Scientist: The target is an anti-sigma factor antagonist from Actinoplanes, possibly one domain of it: MTATFAVSKHDEGGGVIRLAVRGEIDHDVSDALAAIVANAAAQPGVSSLVVDLERVPFLAAAGIRALVEGRAAALQQHCGYQVVNARGVVHGVLATTGLLGLFDTRVRRSPAHR

The starting antibody Fv, with its heavy (HC) and light (LC) chains each numbered sequentially, is: VH: QVQLQESGPGLVKPSETLSLTCTVSGFSVSKYSLHWVRQAPGKGLEWLGVIFPRGNTFYNTPFTSRLTISVDTSKNQFSLKLSSVTAADTAVYYCARAVGLTLDHWGQGTLVTVSS VL: EIVLTQSPDFQSVTPKEKVTITCRASQSIVKDLHWYQQKPDQSPKLLIKHASVLESGIPSRFSGSGSGTDFTLTINSLEAEDAATYYCQQGLQIPLTFGQGTKLEIK

Co-folded model of the target and the binder:
Amino acid sequence: MTATFAVSKHDEGGGVIRLAVRGEIDHDVSDALAAIVANAAAQPGVSSLVVDLERVPFLAAAGIRALVEGRAAALQQHCGYQVVNARGVVHGVLATTGLLGLFDTRVRRSPAHR
Amino acid sequence: QVQLQESGPGLVKPSETLSLTCTVSGFSVSKYSLHWVRQAPGKGLEWLGVIFPRGNTFYNTPFTSRLTISVDTSKNQFSLKLSSVTAADTAVYYCARAVGLTLDHWGQGTLVTVSS
Amino acid sequence: EIVLTQSPDFQSVTPKEKVTITCRASQSIVKDLHWYQQKPDQSPKLLIKHASVLESGIPSRFSGSGSGTDFTLTINSLEAEDAATYYCQQGLQIPLTFGQGTKLEIK
């Protein structure tokens, strides 16, 4: 009943934040995901945001839009953006839509010289 | 200037539907996620739900069967309906705007009392 | 669901003192912890976002710190107008959740 969409946040150091997403990304949760990604990108000190789909068994078209919106929000914050660990049908959807490269956007900043 | 203002009946009978409207100015309801939060007398804040710019909603678990949030872009308003109310639904109801998941502007609140 | 527990529930304080309020999250939220002030008969007002970033217009005597599960709101020289209830809120997940509140009163 509660195959529950959830996101956990992990500070990987060096300005890298990983958002580990769990559960299906369907129409009902896609806007929540976009808001969570945008919020993480706005956190002070974040230079790279990694959206980890390892535990996501399904990604609807609305979920793809949310990931694209998340990328736009991250770039507006001068934050790199990667979507990683997509598997099975989810990887196939991202590959078929041509988004794998788009979801590997790097921005390099060195906080020590700022 | 960003402003939000709740309006609606202050008294609702048990088992009926509580209905509130939030009128906003200084921003468009179509551009921000819009939230409802309530506060029972003497108690803390309880998040009820959100409507996103594309019109999708997400409701807190205890309210999924009773709560409806909707938007009227032509009037720059959004609304809350809570069905089958009981005395436990007596509270001050706030509307709020969010940037990300931070509630940066709140209405002044409206007390709704559920009583026979 | 992420549960936030504030401490203390209530504190009687003297003007000019440094006041510390804590918020503990049931799981790591990194820096997605926001603080609100609610004066009597008023709506909540955003004070601090992302654990430590002061909202525009908030006096510099307010500050926030912490990461992960343990967060602190500090009022560095309390003024009488700071008598209010303070709430923390996690902004990592939906549903959003609030701490139970900490009420500050002037002695």

Colleague: All structures and binding effects here are computed, not measured.

Scientist: LC Asp32, in CDR-L1, lies against target Lys9, forms a salt bridge with it and hydrogen-bonds to target Asn39. What does Asp32 to Glu do?

Colleague: Predicted affinity is far lower, and the mutant cannot be placed reliably on the target. The charge is unchanged, so the extra methylene probably pushes the carboxylate out of position for its partners. The starting design remains the parent.

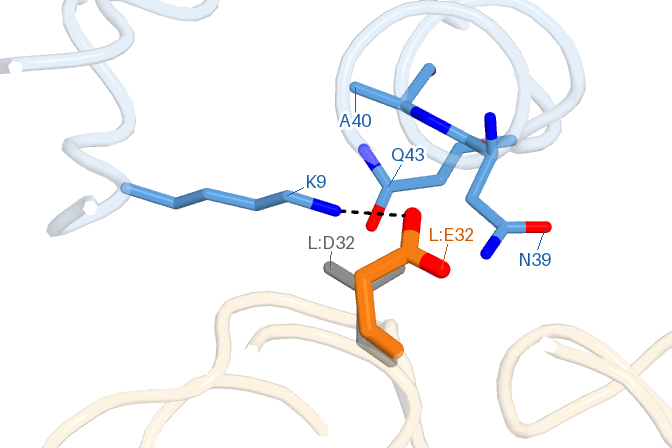
LC Asp32 to Glu, with the old side chain gray, the new one orange, and target residues including Lys9 and Asn39 blue. The close-ups each come from a single predicted structure, whose polar contacts are dashed; the text counts only contacts that most of the models share.

Scientist: HC Gly100, in CDR-H3, only grazes target Asn39. What about Gly100 to Ala?

Colleague: That is a predicted gain, and this mutant becomes the parent. Alanine rests against Asn39, so its methyl likely fills a small gap beside the target helix. It may also steady the loop.

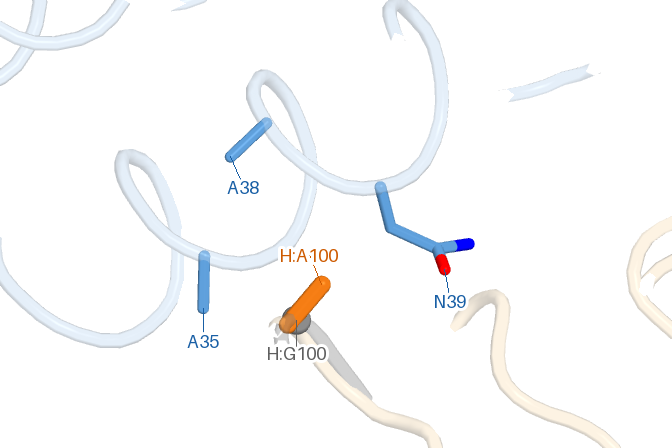
HC Gly100 to Ala, with target Ala35, Ala38 and Asn39.

Scientist: Suppose HC Phe52 to Leu, LC Asp32 to Pro and LC Gly91 to Leu come together. Phe52 covers target Asp31 and Ala32, Asp32 holds target Lys9 and Asn39, and the Gly91 backbone also hydrogen-bonds to Asn39.

Colleague: The mutant is expected to be a much weaker binder, so the parent stays. No trustworthy arrangement emerges. Proline cannot make the salt bridge, and leucine may crowd the glycine's site, but no single swap can be blamed.

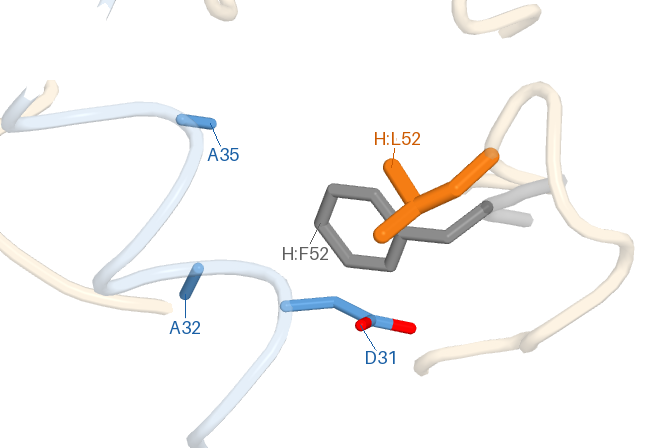
HC Phe52 to Leu, with target Asp31, Ala32 and Ala35.

Scientist: HC Arg54, in CDR-H2, forms salt bridges with target Asp31 and Glu69 and leans on target Arg65 despite their like charges. How does Arg54 to Lys fare?

Colleague: It is predicted to weaken binding, so arginine stays. Lysine keeps only the Glu69 bridge. Arginine's broad, flat guanidinium group may span this charged patch better, and it can stack against another arginine.

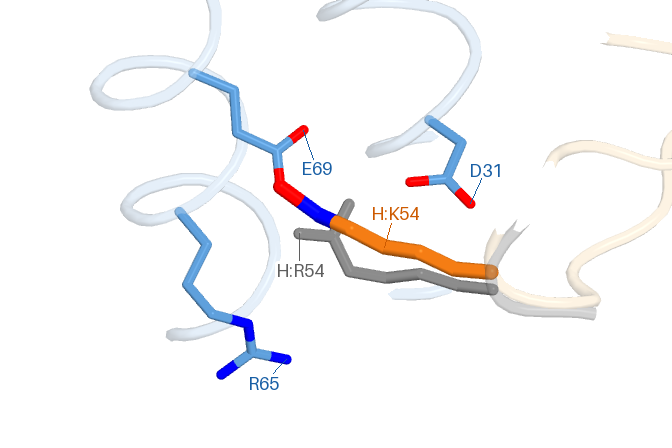
HC Arg54 to Lys, with target Asp31, Arg65 and Glu69.

Scientist: What about HC Leu101 to Trp with LC His50 to Gln and LC Gly91 to Ser? On the target, Leu101 touches Ala35 and Ile36, His50 meets Gln43 and Pro44, and Gly91 has its backbone bond to Asn39.

Colleague: Together they give a large predicted loss, and none is kept. The binding geometry is uncertain. Tryptophan may be too bulky against the helix, though either LC swap could contribute.

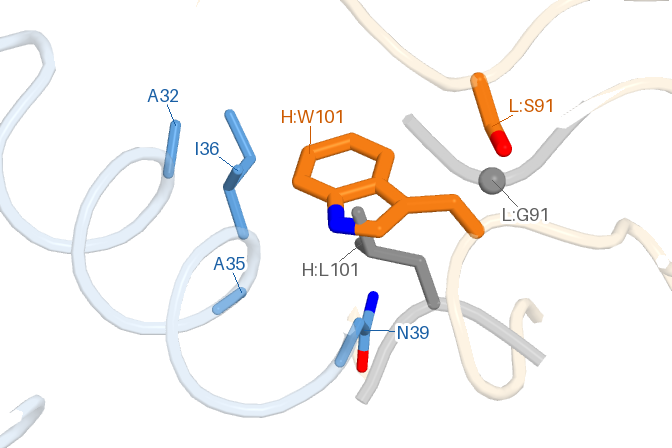
HC Leu101 to Trp and LC Gly91 to Ser, with target Ala35, Ile36 and Asn39.

Scientist: HC Phe58, in CDR-H2, just brushes target Asp28 and Val29. And Phe58 to Asn?

Colleague: Predicted affinity is higher, making this the new parent. Asn58 hydrogen-bonds to the backbone of target Asp28, while HC Arg54 loses its bridge to target Asp31. A small amide seems to suit this loop's backbone better than a loosely placed ring.

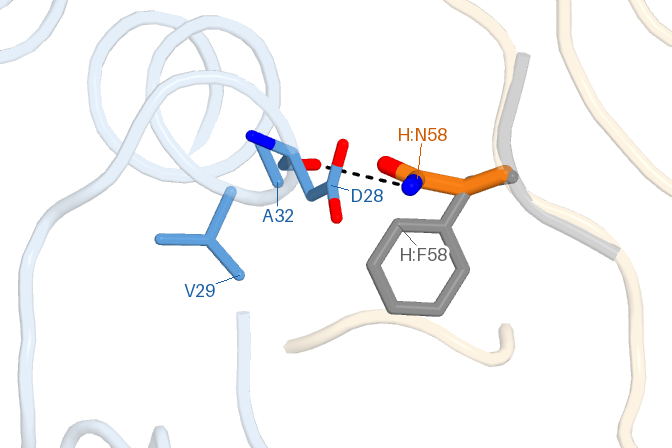
HC Phe58 to Asn, with target Asp28, Val29 and Ala32.

Scientist: Nearby, HC Asn56 hydrogen-bonds to the backbone of target His27 and Asp28. What happens with Asn56 to Asp?

Colleague: It is predicted to weaken binding sharply and is dropped. The complex cannot be modelled with confidence. Aspartate lacks the amide's hydrogen-bond donor and brings negative charge near target Asp28 and Asp31, either of which could explain the loss.

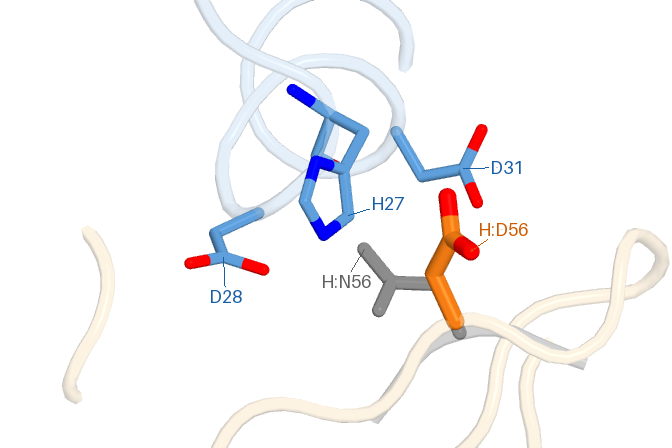
HC Asn56 to Asp, with target His27, Asp28 and Asp31.

Scientist: HC Lys31, in CDR-H1, has no lasting contact with the target. Does Lys31 to Ser matter?

Colleague: Predicted affinity is about the same, and the parent stays. Serine makes no consistent contact either. HC Arg54 regains its bridge to target Asp31, which suggests that this bridge alone counts for little.

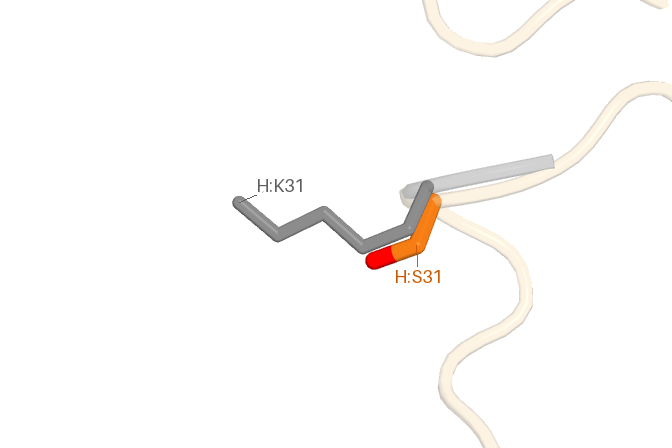
HC Lys31 to Ser, with no target residue near enough to draw.

Scientist: LC Val53, in CDR-L2, sits against target Pro44. How about Val53 to Thr?

Colleague: There is essentially no predicted change, so valine stays in the parent. Threonine, similar in shape but more polar, only skims Pro44, while LC His50 gains a hydrogen bond to target Asn39. These changes may cancel, or both may be minor.

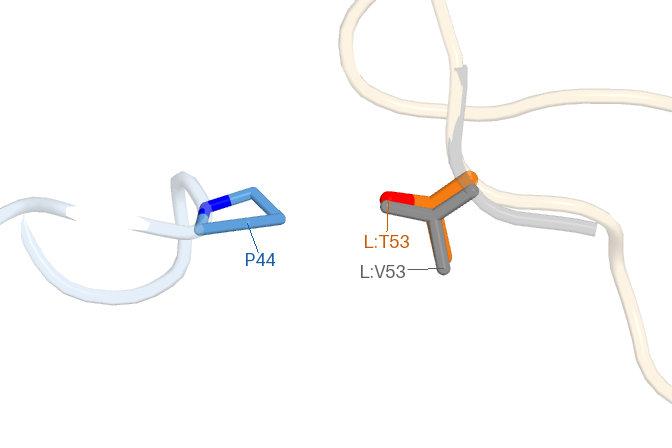
LC Val53 to Thr, with target Pro44.

Scientist: Back at HC Asn56, with its bonds to the backbone of target His27 and Asp28, what does Asn56 to Tyr give?

Colleague: A large predicted loss, so asparagine remains. Tyrosine lies against His27 and hydrogen-bonds to it, but the backbone bonds are gone. Taken with the aspartate mutant, this suggests that the site needs a compact, neutral amide.

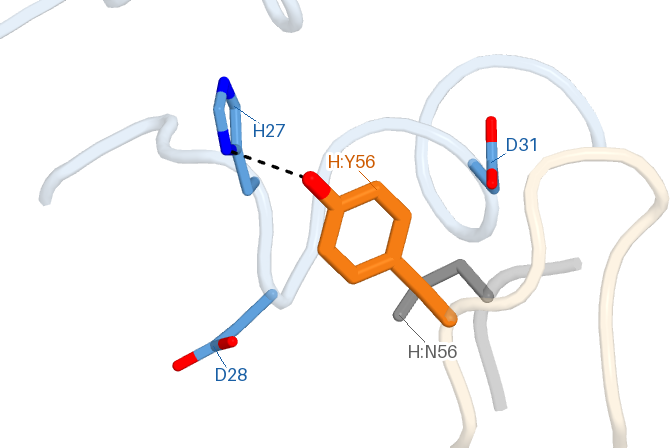
HC Asn56 to Tyr, with target His27, Asp28 and Asp31.

Scientist: HC Phe52, in CDR-H2, lies over target Asp31 and Ala32. What about Phe52 to Ile on its own?

Colleague: This mutant is expected to be a far weaker binder and is set aside. It has no dependable placement on the target. A flat ring probably fits the start of the helix better than a branched chain. The earlier mutant with leucine here agrees, although it carries other swaps.

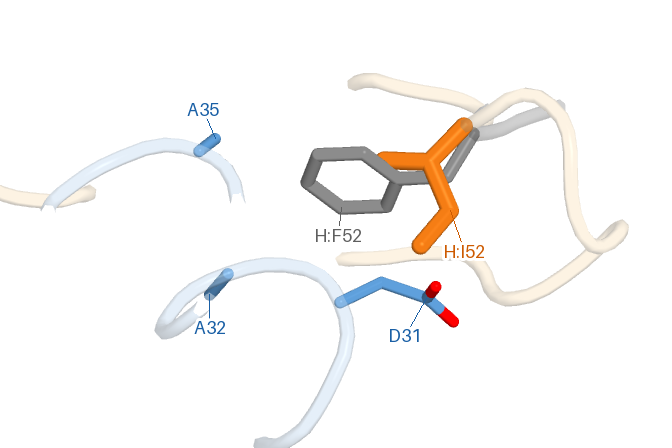
HC Phe52 to Ile laid onto the parent's pose, with target Asp31, Ala32 and Ala35.

Scientist: Now take HC Leu34 to Val, HC Leu101 to Met and LC Val53 to Thr. Leu34, in CDR-H1, has no stable target contact, Leu101 rests on target Ala35, Ile36 and Asn39, and Val53 meets target Pro44.

Colleague: The combination is predicted to strengthen binding, and all three swaps enter the parent. Val34 also lacks a stable contact, Met101 touches the same residues as leucine, and Thr53 hardly reaches Pro44. The contacts don't explain the gain. Since Thr53 alone is neutral, flexible methionine may fit the helix better or Val34 may adjust the loops from within, but neither is isolated.

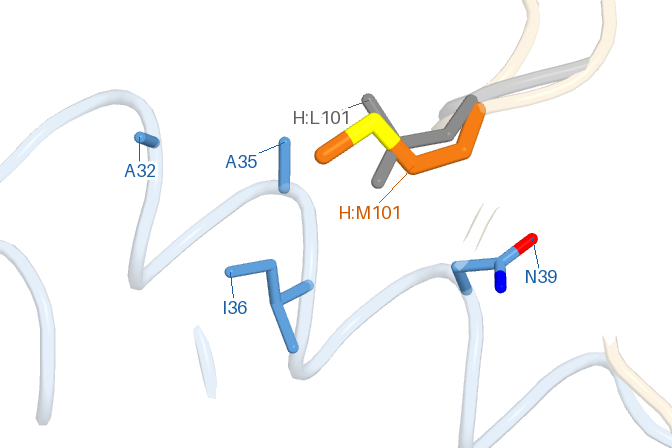
HC Leu101 to Met, with target Ala35, Ile36 and Asn39.

Scientist: In CDR-L1, LC Ile29 grazes target Lys9, LC Val30 presses against it, and LC Lys31 lies along target Gln43. What of Ile29 to Val, Val30 to Ile and Lys31 to Arg together?

Colleague: Predicted affinity is much lower, and the parent is unchanged. The new residues keep those contacts, and LC His50 gains a hydrogen bond to the backbone of target Asn39. However, LC Gly91 loses its bond to Asn39, and HC Met101 comes off target Ile36. Even conservative swaps may thus disturb how the neighboring loops sit on the helix.

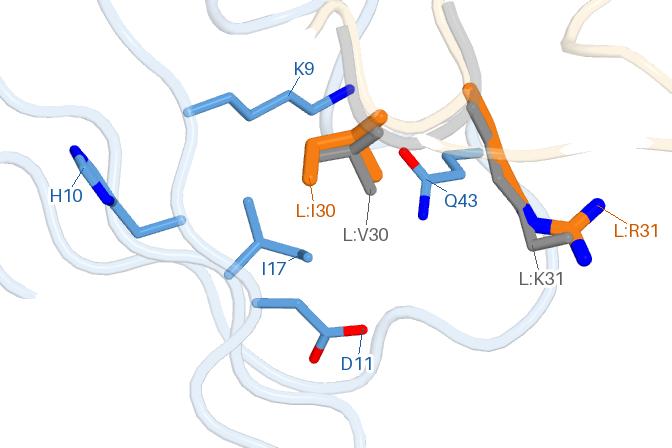
LC Val30 to Ile and LC Lys31 to Arg, with target residues including Lys9, Asp11 and Gln43.

Scientist: HC Met101, in CDR-H3, spans target Ala35, Ile36 and Asn39. How does Met101 to Asn do?

Colleague: The predicted loss is large, so methionine stays. Asparagine scarcely reaches Asn39, the binder shifts on the target, and LC Ile94 loses contact with target Ala32. A short polar side chain probably cannot cover this hydrophobic patch as leucine and methionine do.

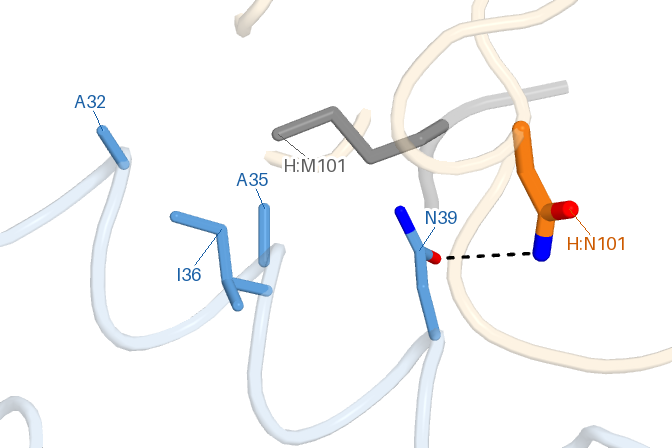
HC Met101 to Asn, with target Ala32, Ala35, Ile36 and Asn39.

Scientist: Next door, HC Ala100 nestles against target Ala38 and Asn39. And Ala100 to Val?

Colleague: It is expected to bind about equally well, so alanine is retained. Valine adds contact with target Ala35, but HC Met101 loses target Ile36. The extra bulk may simply trade one contact for another.

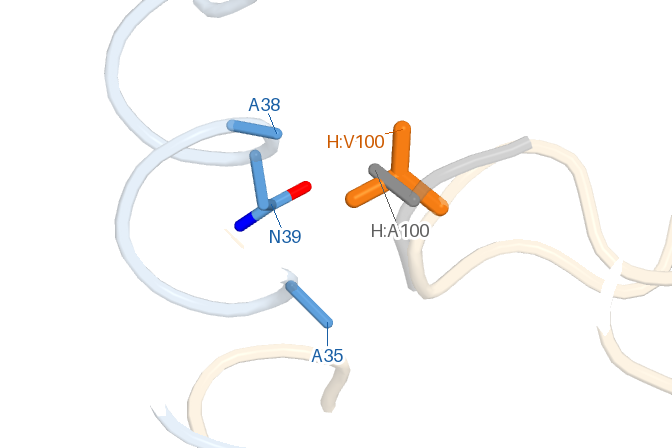
HC Ala100 to Val, with target Ala35, Ala38 and Asn39.

Scientist: Which design comes out best overall?

Colleague: The one carrying HC Leu34 to Val, Phe58 to Asn, Gly100 to Ala and Leu101 to Met, plus LC Val53 to Thr. Its predicted affinity is far higher than the starting design's, and its interface is modelled with confidence.

Its sequence is: VH: QVQLQESGPGLVKPSETLSLTCTVSGFSVSKYSVHWVRQAPGKGLEWLGVIFPRGNTNYNTPFTSRLTISVDTSKNQFSLKLSSVTAADTAVYYCARAVAMTLDHWGQGTLVTVSS VL: EIVLTQSPDFQSVTPKEKVTITCRASQSIVKDLHWYQQKPDQSPKLLIKHASTLESGIPSRFSGSGSGTDFTLTINSLEAEDAATYYCQQGLQIPLTFGQGTKLEIK

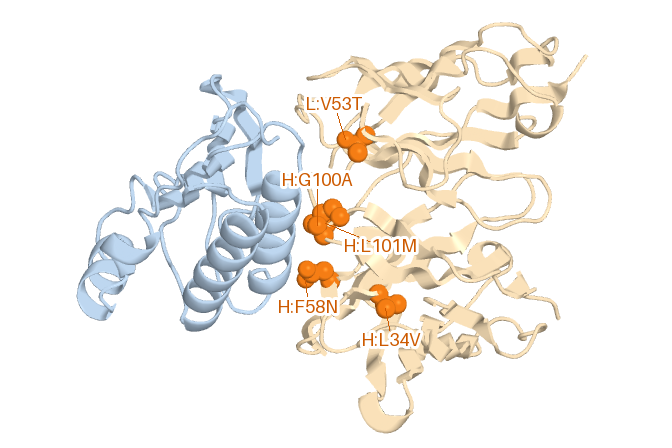
The whole final complex, with the target pale blue, the binder pale orange and side chains that differ from the start as orange spheres.

Scientist: So what does this target want from a binder?

Colleague: The predictions favor a close fit along the target helix from Asp31 to Ala42. That means an aromatic ring at HC 52 over target Asp31 and Ala32, a small nonpolar residue at HC 100, and methionine or leucine at HC 101 over target Ala35 and Ile36.

Around that core, they favor precisely sized polar groups. HC Asn56 and Asn58 bond to the target backbone at His27 and Asp28, and HC Arg54 reaches target Glu69 and Arg65. LC Asp32 links target Lys9 and Asn39, and the LC Gly91 backbone also holds Asn39. HC 31 and LC 53 appear more forgiving.

The predictions argue against lengthening LC Asp32, putting an acid or a large ring at HC 56, using a branched aliphatic residue at HC 52 or lysine at HC 54, and making HC 101 short and polar. Replacing LC Gly91 or reshaping LC 29 to 31 also looks risky, though that evidence comes only from combined swaps.